# Changing a nanobody against a DUF2524 family protein, step by step

The target is a DUF2524 family protein from Bacillaceae.

Target sequence: MATRDSMERLITEIKEKIDTAKKELDETNRNGYDVDYDYTNAQTDLEQAEAEIEQMKLSANHQQREQLHRLHLQVSQVLNDMYLDEVDLNEYS

Starting nanobody, numbered sequentially along the chain: QLQLVETGGGLVKPGGSLRLSCVVSGFTVSNYAMAWVRQAPGKELEWVSDIFSKRGLIYYADSVKGRFTISTDNAKNTLYLQMSSLKPEDTAVYYCARIGVYDFSGYDYWGQGTQVTVSS

Structure prediction before any mutation:
């Protein structure tokens, strides 16, 4: 069973990962789409966050699962933005 | 200018069905997590369902699971909520909304809402 403390720590950690990825997306847009190590690390951190969310769901009660569902959607949204940004950089015009 | 426009609300008897539509302009509905949220008279906003169709994620509140179905039609850029087995407790204004990524507790764009009334 997920504890209140473990849920709060996970949510806080994932929000920080989202903030970091947002900054990397913003920097990429300003700097001509230069995807570097920090961008790739932020992306990998979010992919790991999806796995952590799924793991926590296994022990979550109904209310905790709703929180995890919303968090998963937010992580997935940022990842989708990062994947779309990479595709744009690699497409022929 | 982003716009979300709900239609399909109305008066229906208990046990009945309605389909709500949310026509989206200004962004591609499949690229964002979208929600239906409702507010009954004098009550707080209540989340109903989420979908992020590009990533294959769909979630329902326990109060509607098995009775409501969320979906999108990407060709029409439209979000749907199919409601069946409606109860008086489902009476509310229903909003479609885009889930905000950087506002962790909120939605960044809303429709104007459509009234659903379930009454004898």
């Amino acid at each position: 069973m997920a504890t209140r403390d473990s849920m709060e720590r996970l949510i806080t950690e994932i929000k920080e990962k989202i903030d970091t990825a947002k900054k990397e997306l913003d920097e990429t847009n300003r700097n001509g789409y230069d995807v570097d190590y920090d961008y790739t690390n932020a992306q990998t951190d979010l992919e790991q966050a999806e796995a952590e969310i799924e793991q926590m769901k296994l022990s979550a009660n109904h209310q905790q699962r709703e929180q995890l569902h919303r968090l998963h959607l937010q992580v997935s949204q940022v990842l989708n933005d990062m994947y779309l940004d990479e595709v744009d950089l690699n497409e022929y015009s | 200018q982003l716009q979300l426009v709900e239609t399909g609300g109305g008066l229906v008897k208990p046990g009945g069905s309605l389909r709500l539509s949310c026509v989206v302009s200004g962004f591609t509905v499949s690229n964002y997590a979208m929600a239906w949220v409702r507010q009954a008279p004098g009550k707080e906003l209540e989340w109903v369902s989420d979908i992020f169709s590009k990533r294959g994620l769909i979630y329902y509140a326990d109060s509607v699971k098995g009775r409501f179905t969320i979906s999108t039609d990407n060709a029409k850029n439209t979000l749907y909520l199919q409601m069946s087995s409606l109860k008086p407790e489902d009476t509310a204004v229903y909003y479609c909304a885009r889930i905000g990524v950087y506002d962790f507790s909120g939605y960044d764009y809303w429709g104007q809402g459509t009234q659903v009334t379930v009454s004898s």

Every structure and binding outcome here is a computed prediction; none has been measured.

## 1. Y32Q

The binder's Tyr32, in the CDR1 loop, rests against target Gln77. What is your call on Y32Q: keep, cut, or indifferent?

Result: Indifferent; predicted binding is about flat, so the starting nanobody remains the working design. Gln32 only grazes Gln77. Elsewhere, the backbone of binder Val101 gains a hydrogen bond to target Lys22, while binder Tyr102 leaves target Ile18. The aromatic ring at position 32 seems dispensable.

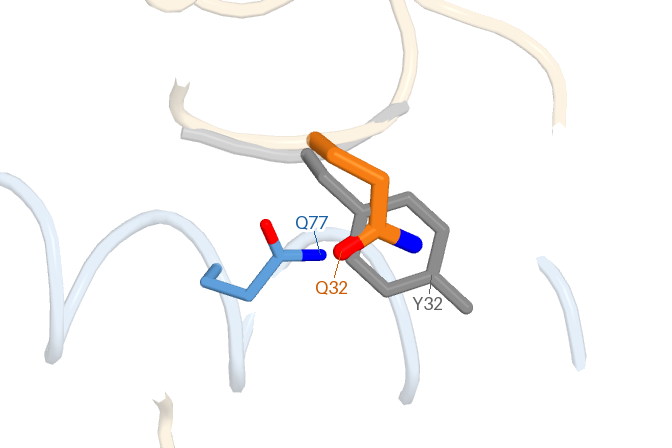
Y32Q beside target Gln77, with the old side chain gray, the new one orange and target residues blue. Only one of the repeated predictions is pictured each time, with dashes for its possible hydrogen bonds; the text counts only contacts that most of the models share.

## 2. N31Q

In CDR1, binder Asn31 makes backbone hydrogen bonds with target Gln77 and Asn80. If the working design acquires N31Q, which way does binding move?

Result: Probably nowhere; the prediction stays level, and the change is set aside. Gln31 hydrogen bonds to Asn80 but no longer to Gln77. A slightly longer amide appears to be an adequate substitute.

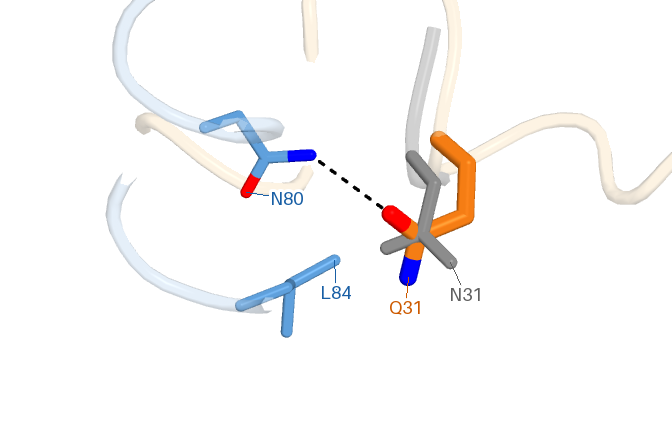
N31Q with target Asn80 and Leu84.

## 3. Y32M+L57N

Binder Tyr32 lies against target Gln77, and Leu57, in CDR2, against target His72 and Leu73. Does Y32M+L57N do anything to binding at all?

Result: Not really; it is predicted to be neutral and is not adopted. Met32 brushes Gln77, while Asn57 keeps Leu73 and trades His72 for a hydrogen bond to target Ser76. Binder Asp50 loses its salt bridge to target Arg70, but new packing elsewhere may compensate.

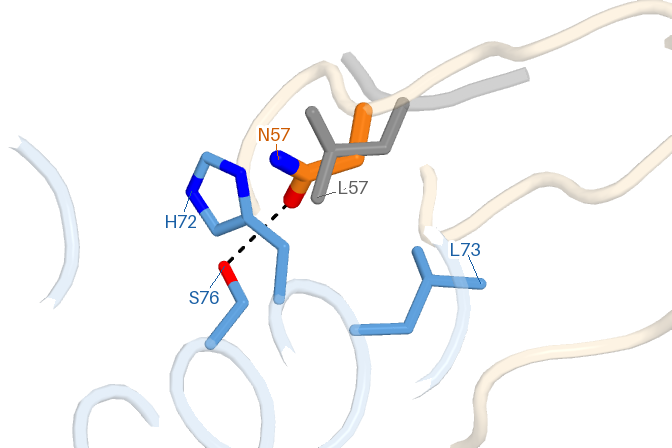
L57N with target His72, Leu73 and Ser76.

## 4. Y32Q+D50A+S105R

Binder Asp50, in CDR2, pairs with target Arg70 and touches Leu73. Binder Tyr32 meets target Gln77, and Ser105, in CDR3, just reaches target Gln74. Does Y32Q+D50A+S105R enhance binding?

Result: No, predicted binding falls sharply, and the variant is dropped. It cannot be placed reliably on the target. Since Y32Q alone is neutral, suspicion falls on the lost acid or the bulky new arginine.

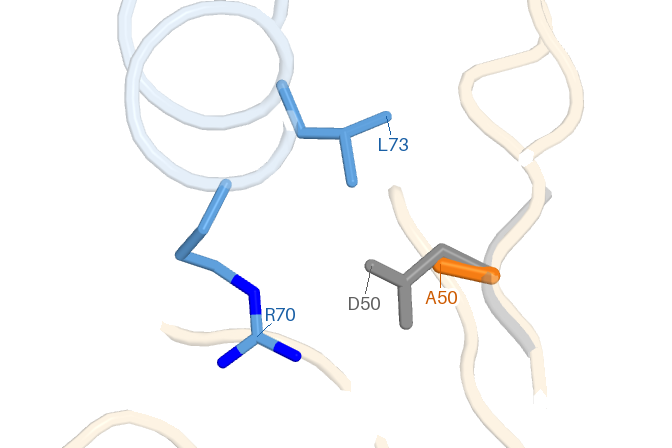
D50A laid onto the working design's pose, near target Arg70 and Leu73.

## 5. D50I+I99L

Two binder residues meet target Arg70: Asp50 through its charge, and Ile99, in CDR3, through packing. With D50I+I99L, would you call the binder stronger or weaker?

Result: Much weaker in the prediction, so both changes go. No dependable binding arrangement emerges. Putting a hydrocarbon in place of an acid beside arginine is a plausible cause, though I99L may contribute.

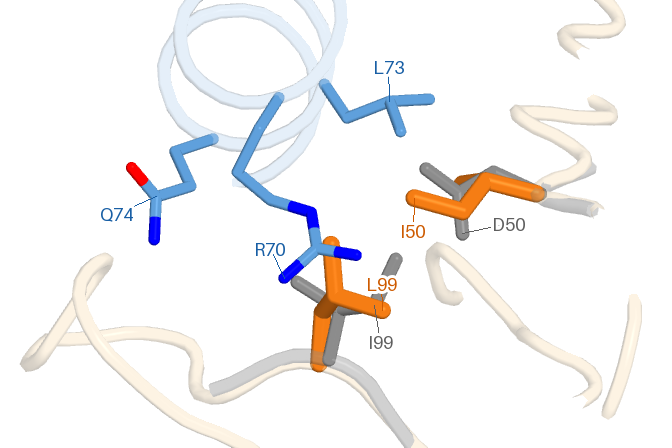
D50I+I99L overlaid on the working design's pose, with target Arg70, Leu73 and Gln74.

## 6. F104E

The binder's Phe104, in CDR3, sits against target Lys15, Ile18 and Gln74. How would you call F104E: keep, cut, or indifferent?

Result: Keep; predicted binding improves, and F104E enters the working design. Glu104 has no lasting contact with the target. Binder Val101 now leans on target Lys22, while binder Gly100 loses its backbone bond to Gln74 and binder Tyr102 leaves Ile18. These contacts do not readily explain the gain; perhaps the loop settles better, or an acid suits the target's nearby lysines.

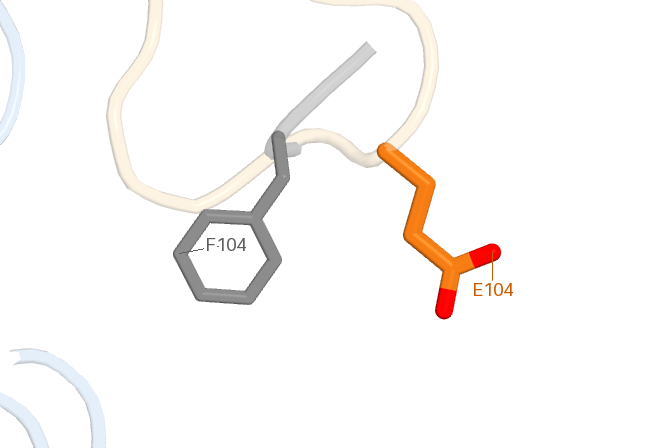
F104E with the old binder laid onto the new pose and no target residue near enough to draw.

## 7. R55N+I58T+Y107F

In CDR2, binder Arg55 forms a salt bridge with target Glu50 and touches Ser76, while binder Ile58 has no steady partner. Tyr107, in CDR3, hydrogen bonds to target Arg70. Suppose the working design acquires R55N+I58T+Y107F: where does binding go?

Result: Upward, the prediction says, and all three changes are carried forward. Asn55 hydrogen bonds to Ser76, Thr58 skims target His69, and Phe107 makes no consistent contact. The nanobody shifts, so that its framework Trp47 packs against Arg70 and its Asp50 loses the salt bridge there. The new seating may be the benefit, but no single change can claim it.

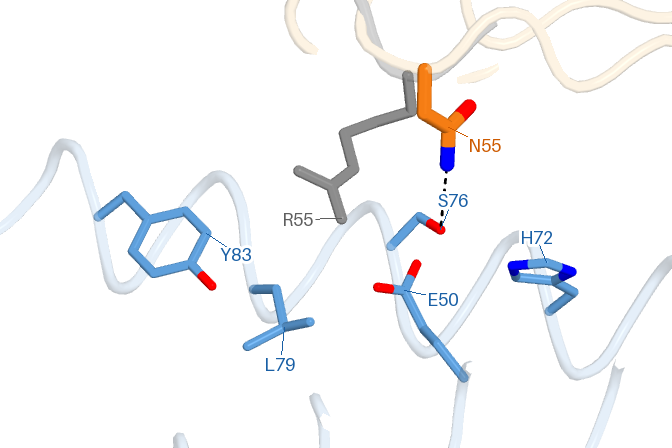
R55N among target Glu50, His72, Ser76, Leu79 and Tyr83.

## 8. D50E+L57V

Binder Asp50 now touches and hydrogen bonds to target His69, and binder Leu57 covers target His72 and Leu73. Does D50E+L57V affect binding at all?

Result: Yes, it greatly weakens predicted binding and is discarded. The modelled placement becomes uncertain. Both changes preserve chemical character, so size and shape probably matter: glutamate may be too long, valine too short, or both.

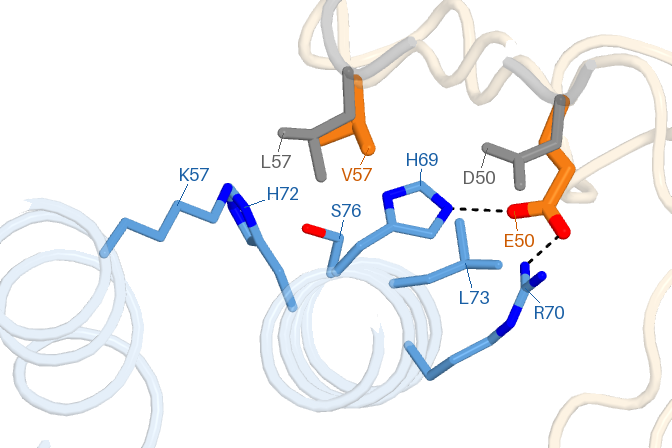
D50E+L57V with target Lys57, His69, Arg70, His72, Leu73 and Ser76.

## 9. N31R+N55Q+T58S

Binder Asn31 and Asn55 hydrogen bond to target Asn80 and Ser76 respectively, and binder Thr58 grazes target His69. Does N31R+N55Q+T58S improve binding?

Result: No, computed binding is greatly reduced, and the working design stands. Arg31 makes a backbone bond with Asn80 and reaches target Leu84 and Asp88, the latter through a salt bridge. Gln55 touches Ser76 without bonding, and Ser58 still grazes His69. Losing the short amides' hydrogen bonds may outweigh the new charge pair.

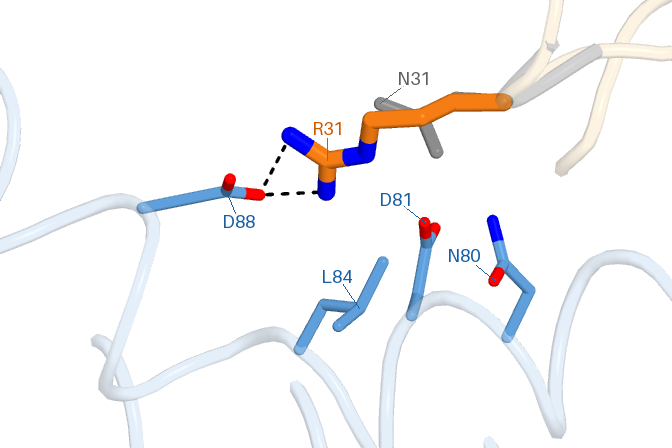
N31R with target Asn80, Asp81, Leu84 and Asp88.

## 10. D50N+T58D+Y102E

Binder Asp50 bonds to target His69, which binder Thr58 lightly touches. Tyr102, in CDR3, lies on target Lys22 and Leu25, with a backbone bond to Lys22 and a hydrogen bond to target Asp81. Would D50N+T58D+Y102E make a stronger or weaker binder?

Result: Far weaker, as modelled, with no trustworthy pose, so the set is rejected. Charge changes at all three sites, and their effects cannot be separated here.

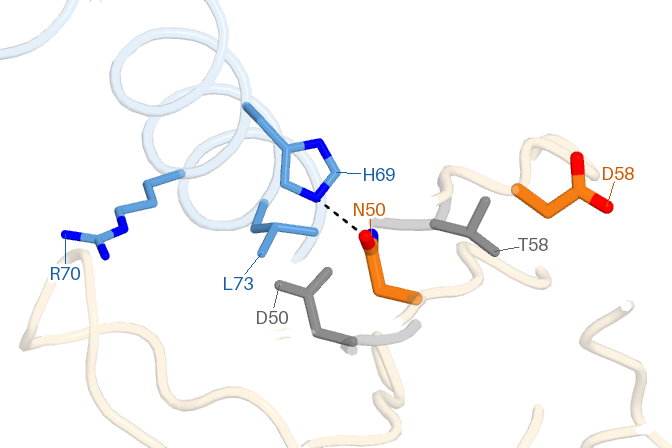
D50N+T58D near target His69, Arg70 and Leu73.

## 11. N31Y+Y32G+Y102F

Binder Asn31 bonds to target Asn80, binder Tyr32 now only skims target Gln77, and binder Tyr102 engages target Lys22, Leu25 and Asp81. Make a call on N31Y+Y32G+Y102F: keep, cut, or indifferent?

Result: Cut; predicted binding worsens greatly. Tyr31 has a backbone bond to Asn80 and rests on target Leu84, Gly32 hardly meets Gln77, and Phe102 retains only its packing against Lys22. Phenylalanine lacks the hydroxyl to bond with Asp81 and glycine may loosen CDR1, but any of the three could be responsible.

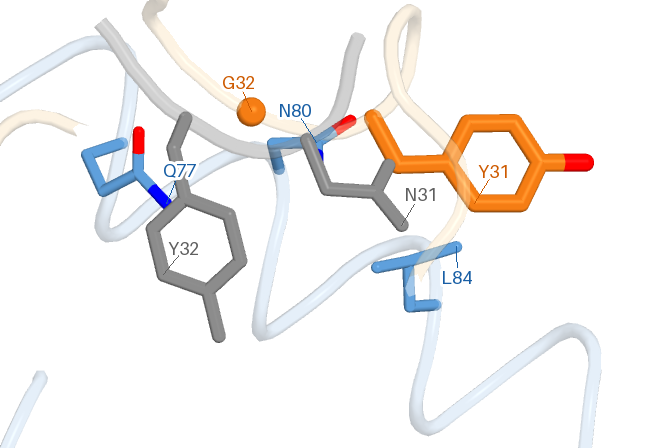
N31Y+Y32G with target Gln77, Asn80 and Leu84.

## 12. N55R+Y102F

Binder Asn55 bonds to target Ser76, while binder Tyr102 spans target Lys22, Leu25 and Asp81. If the working design takes on N55R+Y102F, in which direction does binding move?

Result: Downward, by the prediction, so the pair is left behind. Arg55 recovers its salt bridge to target Glu50 and lies along Ser76 and Leu79. Phe102 scarcely reaches Lys22, and binder Lys54 loses a hydrogen bond to target Asn80. The restored charge pair apparently cannot make up for what is lost.

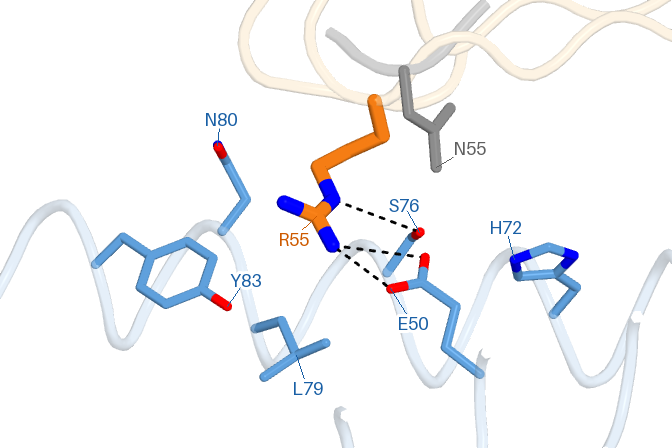
N55R among target Glu50, His72, Ser76, Leu79, Asn80 and Tyr83.

## 13. D50S

Binder Asp50 sits against target His69 and hydrogen bonds to it. Does D50S alone do anything to binding?

Result: Yes, it severely weakens predicted binding, and aspartate stays. The variant finds no convincing position on the target. This step isolates position 50 and suggests that a small polar group is not enough. Variants carrying alanine, isoleucine, glutamate or asparagine there also fare far worse, albeit with other changes, so the site probably needs both negative charge and short reach.

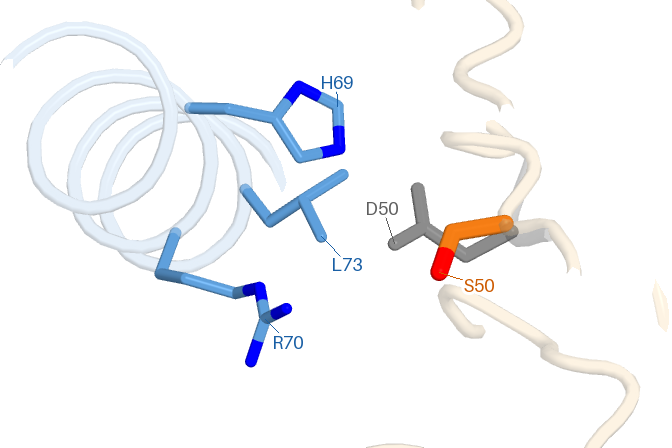
D50S laid onto the working design's pose, beside target His69, Arg70 and Leu73.

## 14. N31Y+A33S+I99V

Binder Ala33, in CDR1, nestles against target Leu73 and Gln77, with a backbone bond to the latter. Binder Ile99 brushes both, and binder Asn31 bonds to target Asn80. Does N31Y+A33S+I99V enhance binding?

Result: No, expected binding drops steeply, and nothing is kept. Tyr31 makes a backbone bond with Asn80 and touches target Leu84, Ser33 trades its packing for another hydrogen bond to Gln77, and Val99 presses on Gln77. The nanobody shifts, and its Phe52 leaves Gln77 and Asn80 for target His72. That displacement may cost more than the new bonds provide.

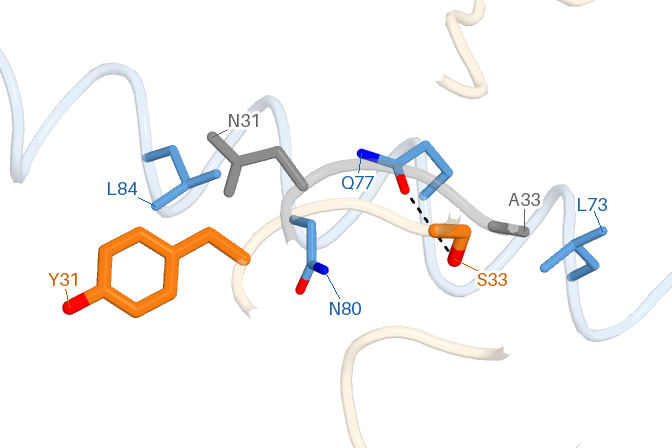
N31Y+A33S with target Leu73, Gln77, Asn80 and Leu84.

## 15. A33S+F52L

The binder's Phe52, in CDR2, lies across target Ser76, Gln77 and Asn80, while binder Ala33 meets target Leu73 and Gln77. Is the A33S+F52L variant a stronger or weaker binder?

Result: Much weaker by prediction, and it is dropped. Its placement is too uncertain to read contacts from. Leucine may cover the helix less well than a flat ring, or serine may be too polar beside Leu73.

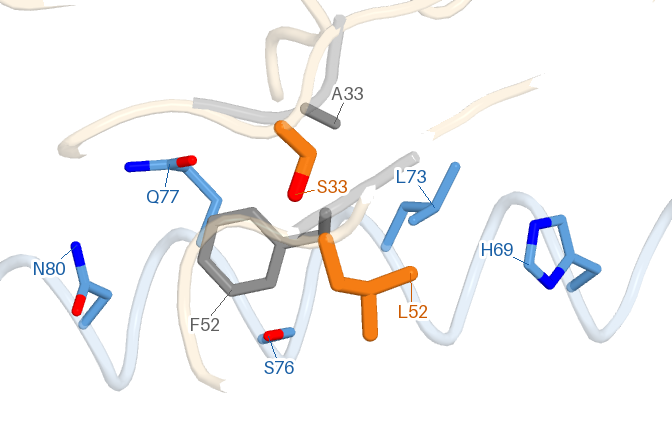
A33S+F52L with target His69, Leu73, Ser76, Gln77 and Asn80.

## 16. T58M+Y102N

Binder Thr58 grazes target His69, and binder Tyr102 contacts target Lys22, Leu25 and Asp81. What is your verdict on T58M+Y102N: keep, cut, or indifferent?

Result: Indifferent; modelled binding is about flat, and the working design is unchanged. Met58 still grazes His69, and Asn102 only brushes target Lys22 and Gln74. Unless methionine somehow compensates, the tyrosine's contacts seem less important than they look, which cautions against blaming steps 10 to 12 on their loss alone.

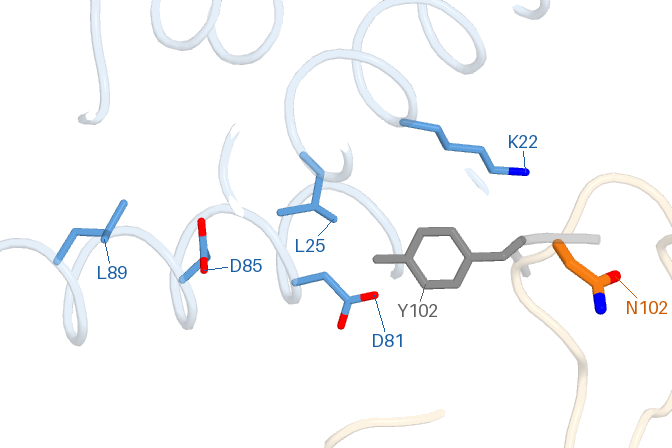
Y102N with target Lys22, Leu25, Asp81, Asp85 and Leu89.

## 17. Y32Q+G100N

Binder Tyr32, in CDR1, and Gly100, in CDR3, each make only glancing contact with target Gln77. With Y32Q+G100N added, which way would binding move?

Result: Upward in the prediction, and both join the working design. Gln32 still skims Gln77, and Asn100 has no stable target partner. Binder Asn31 gains a backbone bond to Gln77 and packing against target Leu84, while binder Asn55 gains a hydrogen bond to target Glu50. Binder Ala33 loses its packing, and binder Lys54 its bond to target Asn80. The benefit looks indirect, perhaps through loop shape. Y32Q is neutral in step 1, but that different background does not isolate G100N.

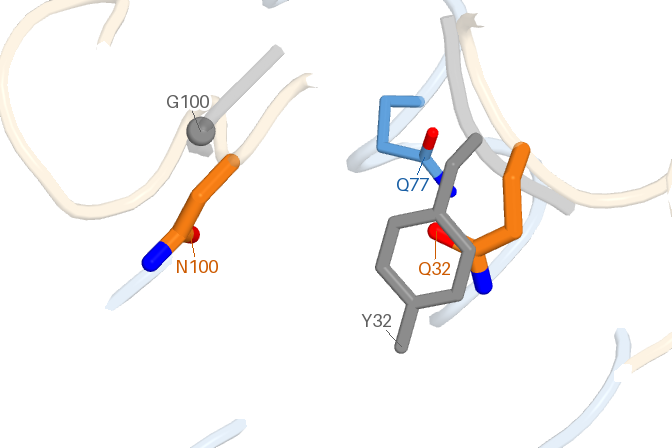
Y32Q+G100N beside target Gln77.

## 18. N31L

Binder Asn31 now has a backbone bond to target Gln77, a hydrogen bond to target Asn80 and contact with target Leu84. Does N31L make any difference to binding?

Result: Yes, it weakens predicted binding, so asparagine stays. Leu31 keeps only the backbone bond. Leucine is similar in size but has no amide to offer Asn80, a likely explanation that also fits glutamine being tolerated in step 2.

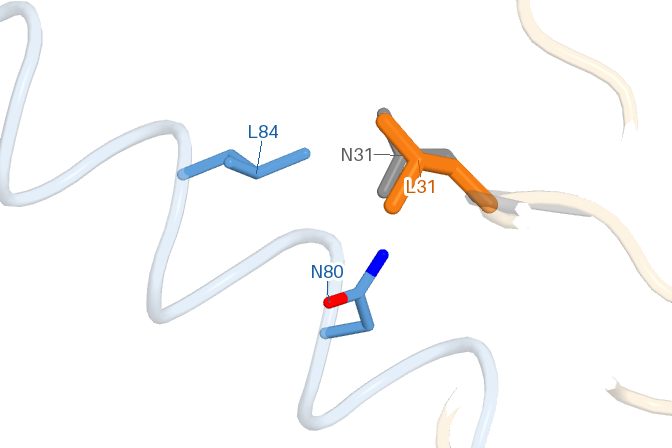
N31L with target Asn80 and Leu84.

## 19. N31R+T58L

Binder Asn31 engages target Gln77, Asn80 and Leu84, while binder Thr58 just reaches target His69. Does N31R+T58L strengthen binding?

Result: No, predicted binding is far lower, and the pair is rejected. Arg31 merely brushes Gln77 and Asn80. Leu58 stays at the edge of His69, and binder Leu57 loses its packing there. Given step 18, the missing amide is a likely contributor.

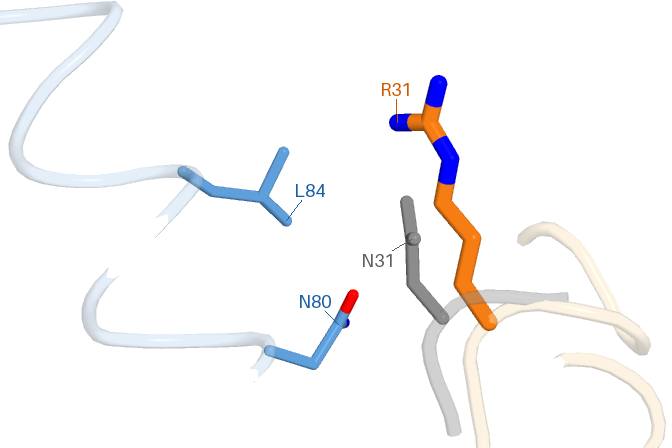
N31R beside target Asn80 and Leu84.

## What this target wants from a binder

The best design is the one from step 17, carrying Y32Q+R55N+I58T+G100N+F104E+Y107F. It is predicted to bind far better than the starting nanobody, with a confidently modelled interface.

Final sequence: QLQLVETGGGLVKPGGSLRLSCVVSGFTVSNQAMAWVRQAPGKELEWVSDIFSKNGLTYYADSVKGRFTISTDNAKNTLYLQMSSLKPEDTAVYYCARINVYDESGFDYWGQGTQVTVSS

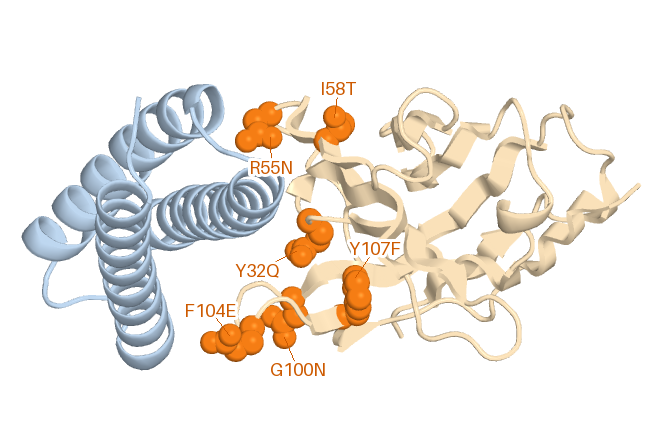
The final complex, with the target pale blue, the binder pale orange and side chains that differ from the start as orange spheres.

The predictions favor a binder that follows the target's helical surface from His62 to Leu84. The clearest preferences, each backed by a single change, are aspartate at binder position 50, facing target His69, and an amide at position 31, ideally the existing asparagine, facing target Asn80.

Combined changes give more tentative support to a small Ala33 by target Gln77, an aromatic Phe52 across target Ser76, Gln77 and Asn80, and a short, polar Asn55 by target Glu50 and Ser76. Binder Leu57 covers target His69, His72 and Leu73, although asparagine is tolerated there in step 3. Binder Trp47, Tyr59, Asp62 and Val101 also make contact but are untested. Binder Tyr102 reaches target Lys22, Leu25, Val78 and Asp81, yet appears replaceable in at least one combination.

Where contact is faint or absent, the predictions favor polar binder residues: glutamate at 104, and Gln32 together with Asn100. They argue against replacing Asp50 even with a close relative, and against leucine at 31. Variants with arginine or tyrosine at 31, serine at 33 or phenylalanine at 102 also fare poorly, though always alongside other changes. An added salt bridge is no guarantee of better predicted binding on this surface.